The target is a YlbF family regulator from Clostridia.

Target sequence: MAKDAITMFKEAAAQLQREEAYLALEGTRKKNDEDEALQQLIGDFNLARIDLNSELSKSADKDQDKVNELNVKVNQLYNDIMANQSMAAYNEAKAELESVMNYVNAIINTAVNGGDPMTVEEPQQGGCSGSCASCSGCH

Starting minibinder sequence: QLEGKSQQEEYELMRRFYRALREGDVEEAKRILSSLSDSDRAEFMRSLEQFYYPRRFRRKIRRLLR

Predicted starting complex, target first:
């Protein structure tokens, strides 16, 4: 029985889960979850952000020195998180998978617009596309 | 947005809860959650999950409140 396009897409997506770009991302995601130093940094960052937002929400009793100190602390913690080796590996693996997804999207878009999907070359652009979930609290 | 609370009150509650979790103060964490209606509790947890790595955070909550 001949396969239709939807079945072939499901099979291709399942194959993607077995390829190195996906497996590397999953490995770095697990390593991030197990990196206690990184999790401590994220916890400190989140608490500092909560403290900052709490102080900023005061209408009459805002302590500007505390706001300034918390802003500095938030910025330093953000930089520490981004410099963490587990986080850096995760961000790199995420960018690699996003490149694969950009290629897949270019293939599909070419086909639905009447072009030949077999001629599509891998895009050189590595930027975050709309499929990237980058709106967590650690933006 | 929690029912009947200002934004300042919501942030203070989130700060107390997060600190309680970090310090292992299970009773304070339970007290805070028990003070909320079911719908407010769901919204409160959603606000906390806006931070990076929500699965680990959720596992911590379940472990501390068992």
């Amino acid at each position: 029985m001949a396969k239709d396009a939807i079945t072939m897409f499901k099979e291709a997506a399942a194959q993607l889960q077995r390829e190195e770009a996906y497996l590397a991302l999953e490995g770095t995601r697990k390593k991030n979850d197990e990196d206690e130093a990184l999790q401590q940094l994220i916890g400190d960052f989140n608490l500092a952000r909560i403290d900052l937002n709490s102080e900023l929400s005061k209408s009459a009793d805002k302590d500007q020195d505390k706001v300034n100190e918390l802003n500095v602390k938030v910025n330093q913690l953000y930089n520490d998180i981004m410099a963490n080796q587990s986080m850096a590996a995760y961000n790199e693996a995420k960018a690699e998978l996003e490149s694969v997804m950009n290629y897949v999207n270019a293939i599909i878009n070419t086909a639905v617009n009447g072009g030949d999907p077999m001629t599509v070359e891998e895009p050189q652009q590595g930027g975050c596309s709309g499929s990237c979930a980058s709106c967590s609290g650690c933006h | 947005q929690l029912e009947g609370k200002s934004q300042q009150e919501e942030y203070e509650l989130m700060r107390r809860f997060y600190r309680a979790l970090r310090e292992g103060d299970v009773e304070e964490a339970k007290r805070i959650l028990s003070s909320l209606s079911d719908s407010d509790r769901a919204e409160f947890m959603r606000s906390l999950e806006q931070f990076y790595y929500p699965r680990r955070f959720r596992r911590k909550i379940r472990r501390l409140l068992r």

All structures were computed rather than measured, as was every verdict on whether a mutation strengthened, weakened or preserved binding.

The first step made R22Q in the starting design, the initial reference. Binder Arg22, in helix 1, lay against target Gly43 and formed a salt bridge with Asp44. The predicted interaction was essentially unaffected, and the reference stayed. Gln22 still met Gly43 and hydrogen-bonded to Asp44, so a neutral polar partner seemed enough for that carboxylate.

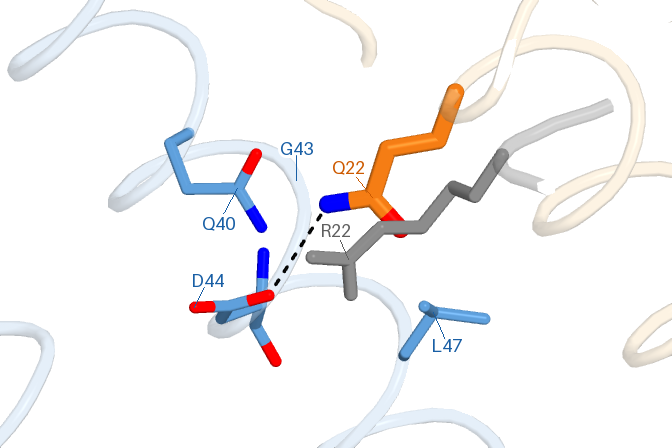
R22Q beside target Gln40, Gly43, Asp44 and Leu47, with the old side chain gray, the new one orange and target residues blue. Dashes in these pictures mark polar contacts in a single prediction; some don't hold up in repeat predictions, and the text doesn't count them.

Y11E replaced a helix 1 tyrosine that rested on target Asn53 and Ser54. The prediction was unfavorable, and the mutation was dropped. The variant could not be placed reliably on the target. A small, charged side chain probably could not supply the broad surface of the ring.

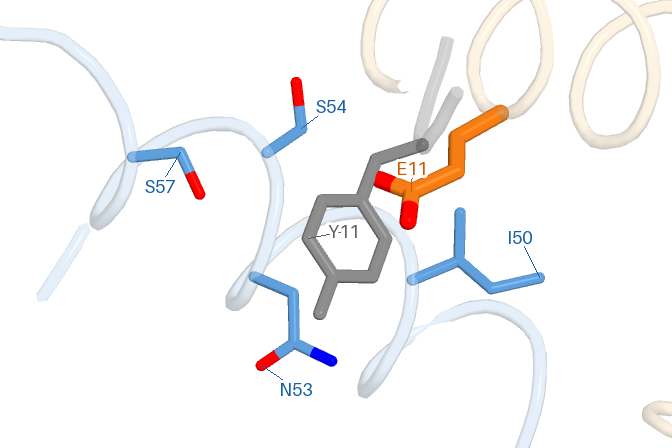
Y11E with target Ile50, Asn53, Ser54 and Ser57.

Y11W/F51E changed the same tyrosine together with binder Phe51, which packed from helix 3 against target Arg49 and Ile50. Predicted affinity was maintained, leaving the reference in place. Trp11 kept the tyrosine's partners and reached target Ile50, while Glu51 only grazed target Asn46 and Arg49. A gain at one site may have offset a loss at the other.

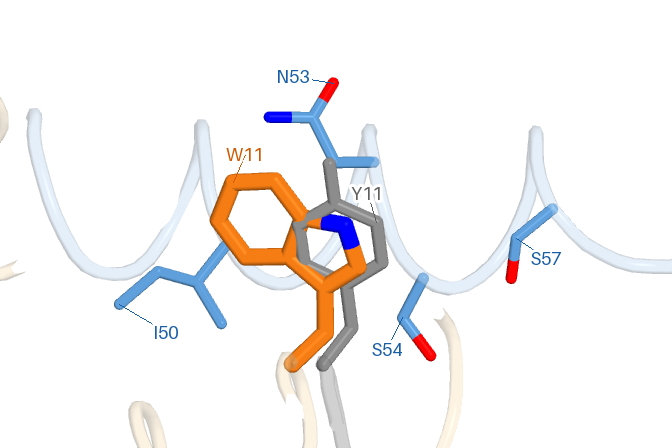
Y11W with target Ile50, Asn53, Ser54 and Ser57.

Y18R altered the helix 1 ring that covered target Gly43, Asn46, Leu47 and Ile50. It was expected to lower affinity and was not kept. No dependable binding geometry emerged, perhaps because a charged group was poorly suited to the patch formed by the leucine and isoleucine.

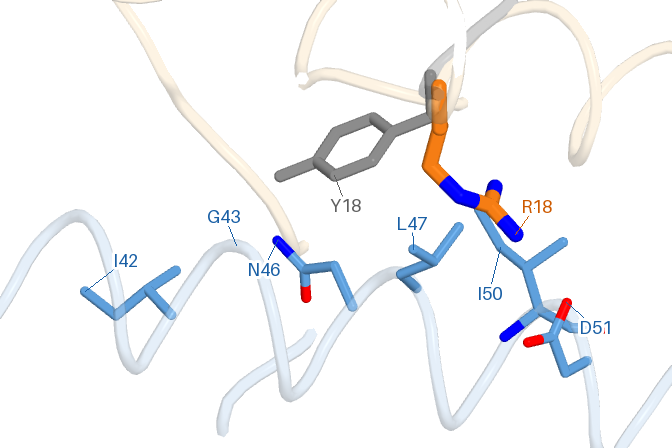
Y18R, laid onto the earlier design's pose, with target Ile42, Gly43, Asn46, Leu47, Ile50 and Asp51.

E12M/F51L paired a helix 1 glutamate that had no lasting target contact with the phenylalanine on target Arg49 and Ile50. The modelled interaction changed little, and the reference stood. Met12 also stayed unengaged. Leu51 packed on Ile50 and made a backbone hydrogen bond to target Asn46, suggesting that an aliphatic group could stand in for the ring. Binder Arg22 also reached target Leu47, and binder Arg59 paired with target Asp33.

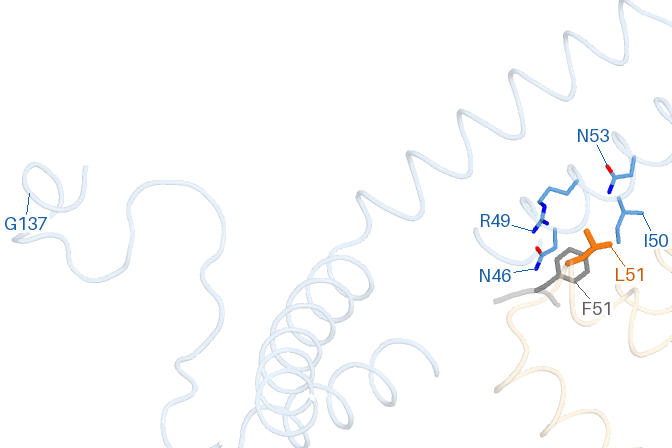
F51L with target Asn46, Arg49, Ile50, Asn53 and Gly137.

Q8M/R15L exchanged two polar residues of helix 1. Binder Gln8 hydrogen-bonded to target Ser54 and Ser57 and leaned on Lys58, while binder Arg15 formed a salt bridge with target Asp51. The pair was predicted to be unfavorable and was discarded. The variant's position on the target was uncertain. Neither new side chain could reproduce those polar bonds, though the cost could not be divided between them.

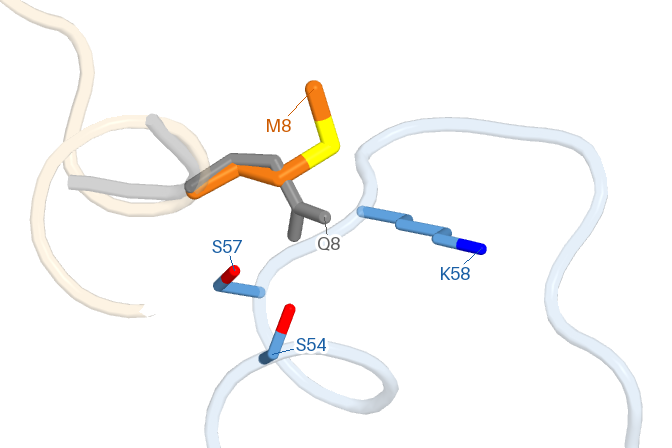
Q8M with target Ser54, Ser57 and Lys58.

Y11W/R63Y revisited the tyrosine on target Asn53 and Ser54, this time alongside a helix 4 arginine with no persistent target contact. Predicted affinity improved, and this variant became the reference. Trp11 again extended onto target Ile50, while Tyr63 found no stable partner. Binder Arg22 gained a hydrogen bond to the backbone of target Gly43, and binder Arg56 lost its hold on target Asp33 and Gln39. The larger ring offered a plausible explanation, but neither mutation was tested alone.

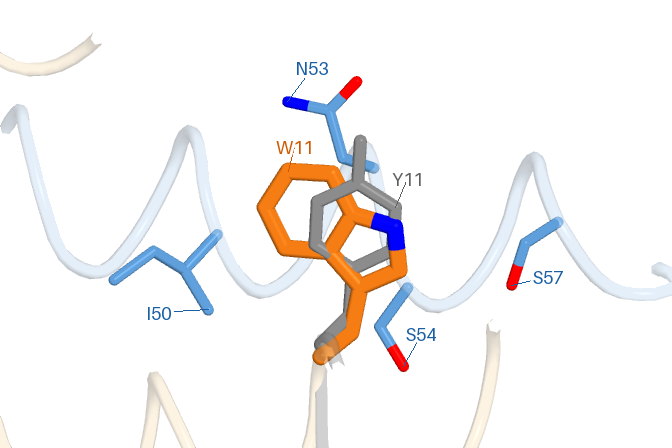
Y11W with target Ile50, Asn53, Ser54 and Ser57.

Next came Y18W/Y52Q. Binder Tyr18 covered its patch from target Gly43 to Ile50 and hydrogen-bonded to Asn46. Binder Tyr52, in the loop between helices 3 and 4, packed on target Ile42 and bonded to Asn46 through its backbone. The mutations were expected to weaken binding and were set aside. Trp18 lost Gly43 and the hydrogen bond, Gln52 kept only the backbone bond, and binder Arg22 lost its bond to Gly43. Either the bulkier indole or the missing loop ring could have been responsible.

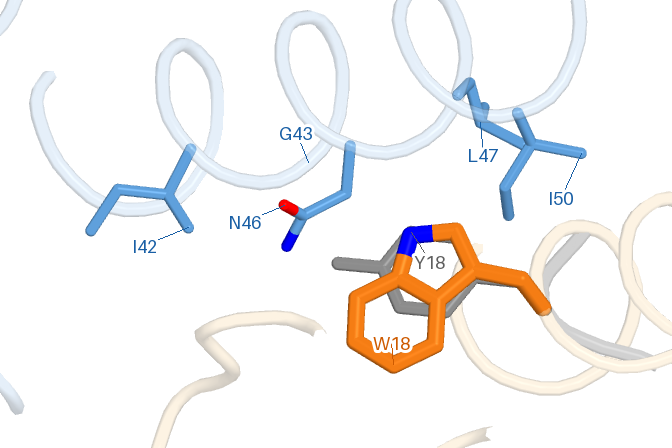
Y18W with target Ile42, Gly43, Asn46, Leu47 and Ile50.

Q7M changed a helix 1 glutamine that lay against target Ser57. The computed interaction was about the same, so the reference was retained. Met7 only brushed the serine, and binder Arg56 regained target Gln39. The glutamine's contact at this edge probably contributed little.

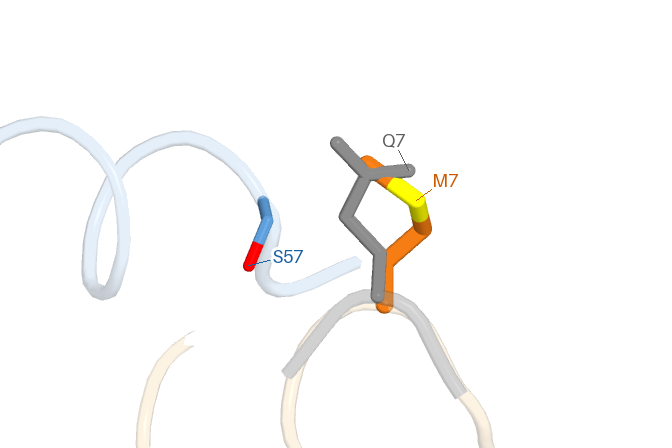
Q7M with target Ser57.

W11H/R59H put histidines in place of the tryptophan on target Ile50, Asn53 and Ser54 and the helix 4 arginine that paired with target Asp33. The prediction was strongly unfavorable, and neither was carried forward. No reliable complex was obtained. Histidine is smaller than tryptophan and mostly uncharged, so packing and a salt bridge may have been lost together.

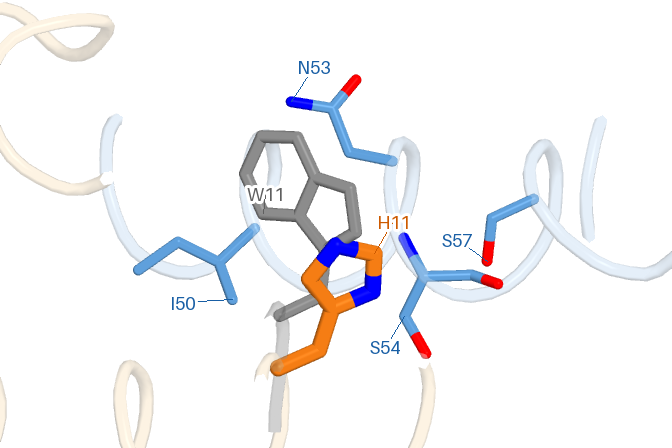
W11H with target Ile50, Asn53, Ser54 and Ser57.

Q7A/Q8R replaced the binder glutamine resting on target Ser57 and its neighbor, which bonded to target Ser54 and Ser57 and touched Lys58. Modelled affinity held steady, as did the reference. Ala7 hardly reached Ser57. Arg8 gave up the hydrogen bonds and packed against Lys58 despite their like charges. Gln8's bonds therefore looked dispensable, which pointed toward R15L as the likelier cause of the Q8M/R15L result.

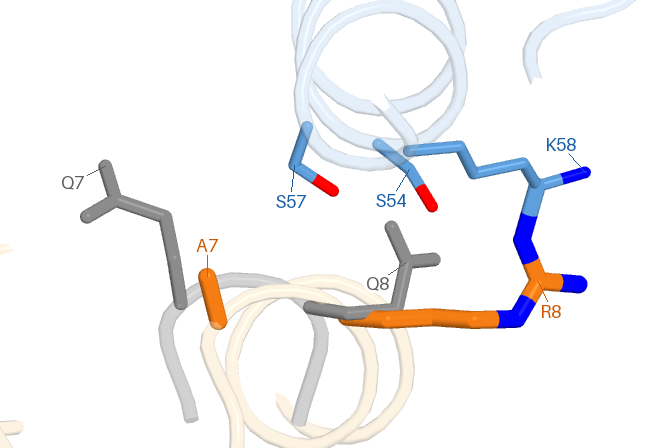
Q7A/Q8R with target Ser54, Ser57 and Lys58.

Y18E/R22Y changed residues a turn apart in helix 1. Binder Tyr18 sat over target Gly43, Asn46, Leu47 and Ile50. Binder Arg22 hydrogen-bonded to target Gln40 and Gly43, packed on Leu47 and paired with Asp44. The variant was expected to bind more weakly and was dropped. Its placement was unresolved. As with Y18R, a charge over the nonpolar patch may have been costly, though removing the arginine could also have contributed.

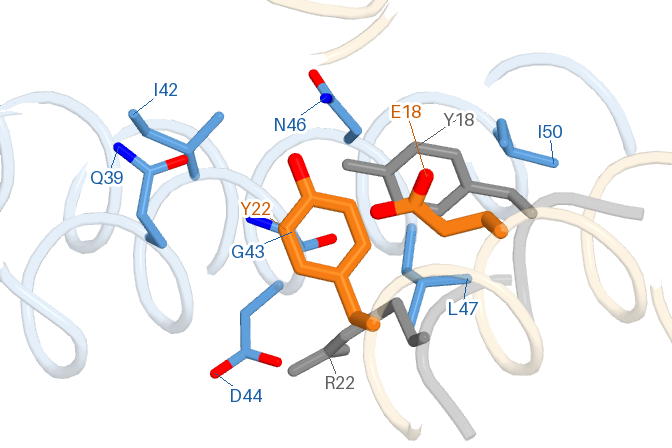
Y18E/R22Y with target Gln39, Ile42, Gly43, Asp44, Asn46, Leu47 and Ile50.

Y18F/P54I removed the hydroxyl from the tyrosine that bonded to target Asn46 and replaced a loop proline resting on target Gln39. The predicted interaction was largely unchanged, and the reference remained. Phe18 kept its packing on target Asn46, Leu47 and Ile50 but not Gly43, while Ile54 met target Ile42. The hydroxyl appeared unnecessary, although new hydrogen bonds from binder Gln8 and Trp11 to target Ser54 and Ser57, respectively, may have compensated.

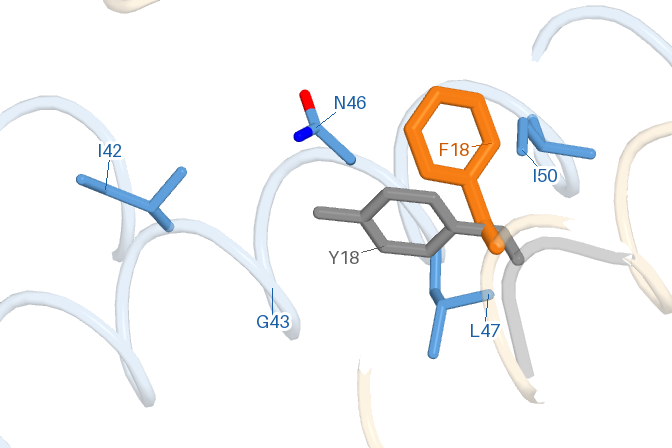
Y18F with target Ile42, Gly43, Asn46, Leu47 and Ile50.

R15I replaced the helix 1 arginine that lay along target Ile50 and formed a salt bridge with Asp51. The computed effect was highly unfavorable, and the arginine was kept. The variant had no well-defined position on the target. Isoleucine could offer a nonpolar surface to Ile50 but nothing to Asp51. Together with the earlier leucine variant, this suggested that the charge pair anchored the helix.

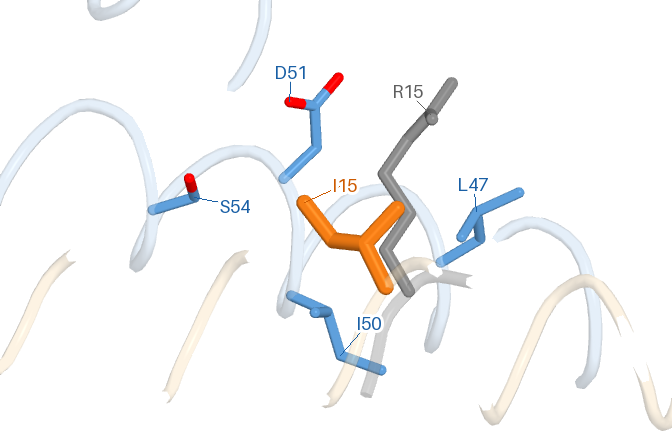
R15I with target Leu47, Ile50, Asp51 and Ser54.

Y18T/K60H changed the tyrosine spanning target Gly43, Asn46, Leu47 and Ile50, along with a helix 4 lysine that had no consistent target contact. Predicted affinity improved greatly, making this the new reference. Thr18 still packed on Asn46, Leu47 and Ile50, and His60 hydrogen-bonded to target Gln39. Binder Trp11 gained a bond to target Ser57, and binder Phe51 gained packing on target Asn53 and a backbone bond to Arg49. Binder Gln7 and Gln8 lost their packing contacts. A compact, uncharged residue at position 18 may have let the binder settle differently, but its share could not be separated from that of His60.

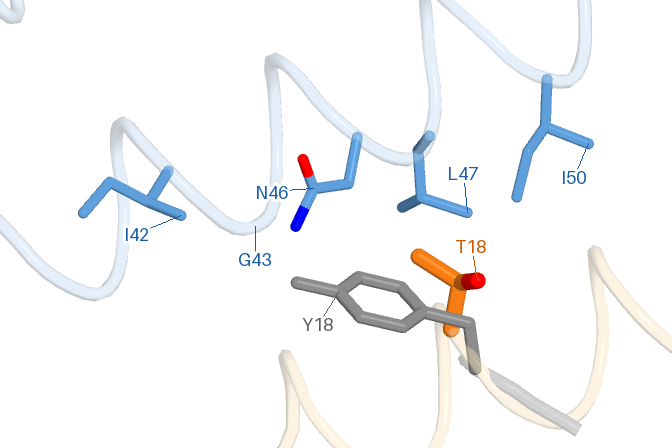
Y18T with target Ile42, Gly43, Asn46, Leu47 and Ile50.

R19M altered a helix 1 arginine that only skimmed target Leu47. It was expected to reduce affinity sharply and was not adopted. Met19 did pack on Leu47, and binder Phe51 on target Arg49. However, binder Arg15 lost a hydrogen bond to target Ser54, and binder Tyr53 lost target Phe45 and Asn46. The local contacts did not explain so large a fall; Arg19 may have supported the overall binding geometry indirectly.

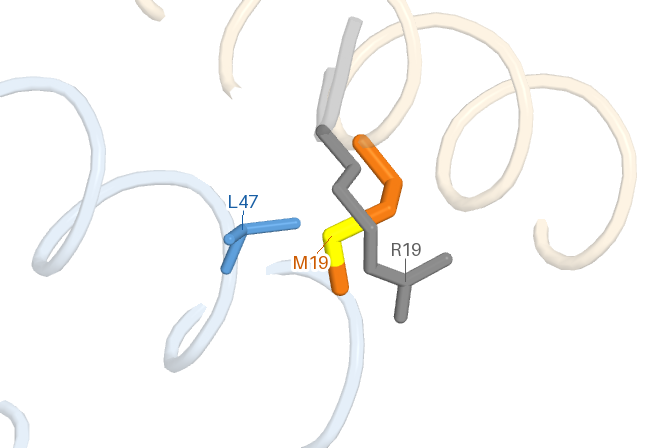
R19M with target Leu47.

R56D reversed the charge of a loop arginine that now packed on target Arg29 and Tyr90, close to Arg29's positive charge. The predicted interaction benefited, and the variant became the reference. Asp56 kept both contacts and formed a salt bridge with Arg29. Binder Arg55 gained packing on Tyr90, while binder Thr18 lost target Ile50. Turning repulsion into attraction was the likely reason for the gain.

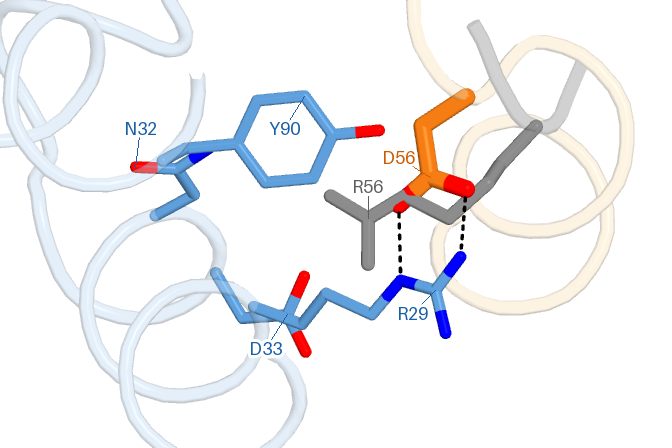
R56D with target Arg29, Asn32, Asp33 and Tyr90.

Y53L replaced a loop tyrosine that packed among target Phe45, Tyr78, Ile81 and Met87 and bonded to Asn46 through its backbone. The prediction showed no clear effect, so the tyrosine stayed. Leu53 exchanged Met87 for target Ile42 and kept the other contacts, while binder Asp56 gained a hydrogen bond to target Tyr90. This pocket seemed to need hydrophobic bulk more than an aromatic ring.

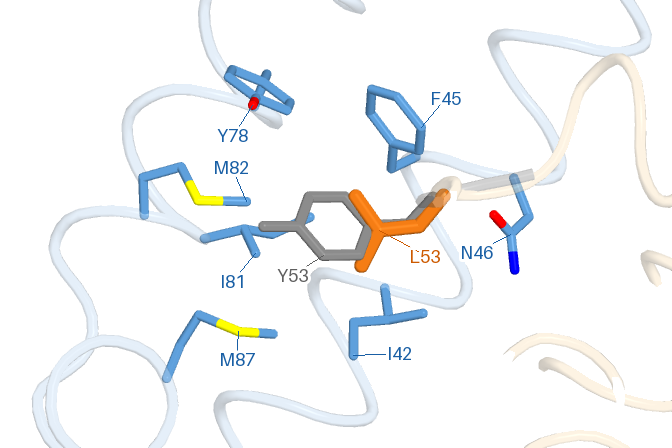
Y53L with target Ile42, Phe45, Asn46, Tyr78, Ile81, Met82 and Met87.

The best design carried Y11W/Y18T/R56D/K60H/R63Y. It was predicted to bind far better than the starting design, with a confidently modelled interface.

Final sequence: QLEGKSQQEEWELMRRFTRALREGDVEEAKRILSSLSDSDRAEFMRSLEQFYYPRDFRRHIRYLLR

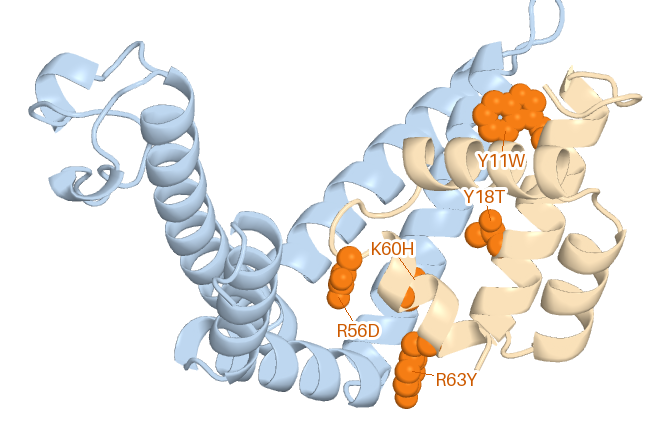
The whole final complex, with the target pale blue, the binder pale orange and side chains that differ from the start as orange spheres.

Along binder helix 1, the predictions favored a large aromatic residue at position 11 over target Ile50, Asn53 and Ser54, and arginine at 15 opposite target Asp51. Position 18, facing target Asn46 and Leu47, did best as threonine, in combination with His60, and also accepted tyrosine or phenylalanine. Arg19 was worth preserving despite its slight contact. Position 22 suited a polar partner for target Asp44, either arginine or glutamine, while positions 7, 8 and 12 appeared permissive.

In helix 3 and the following loop, binder Phe51 and Tyr52 joined Met14 of helix 1 around target Ile50, although position 51 tolerated substitution. The predictions favored a sizeable hydrophobic residue at 53 for the pocket of target Phe45, Tyr78 and Ile81, and a negative charge at 56 facing target Arg29. Binder Arg55 engaged target Tyr90 and Asn91, and binder Arg59 and Tyr63 met target Asp33, though none of these three was tested alone.

The choices to avoid, on these predictions, were charge at binder position 18, smaller polar residues at 11, aliphatic residues at 15, methionine at 19 and a positive charge at 56.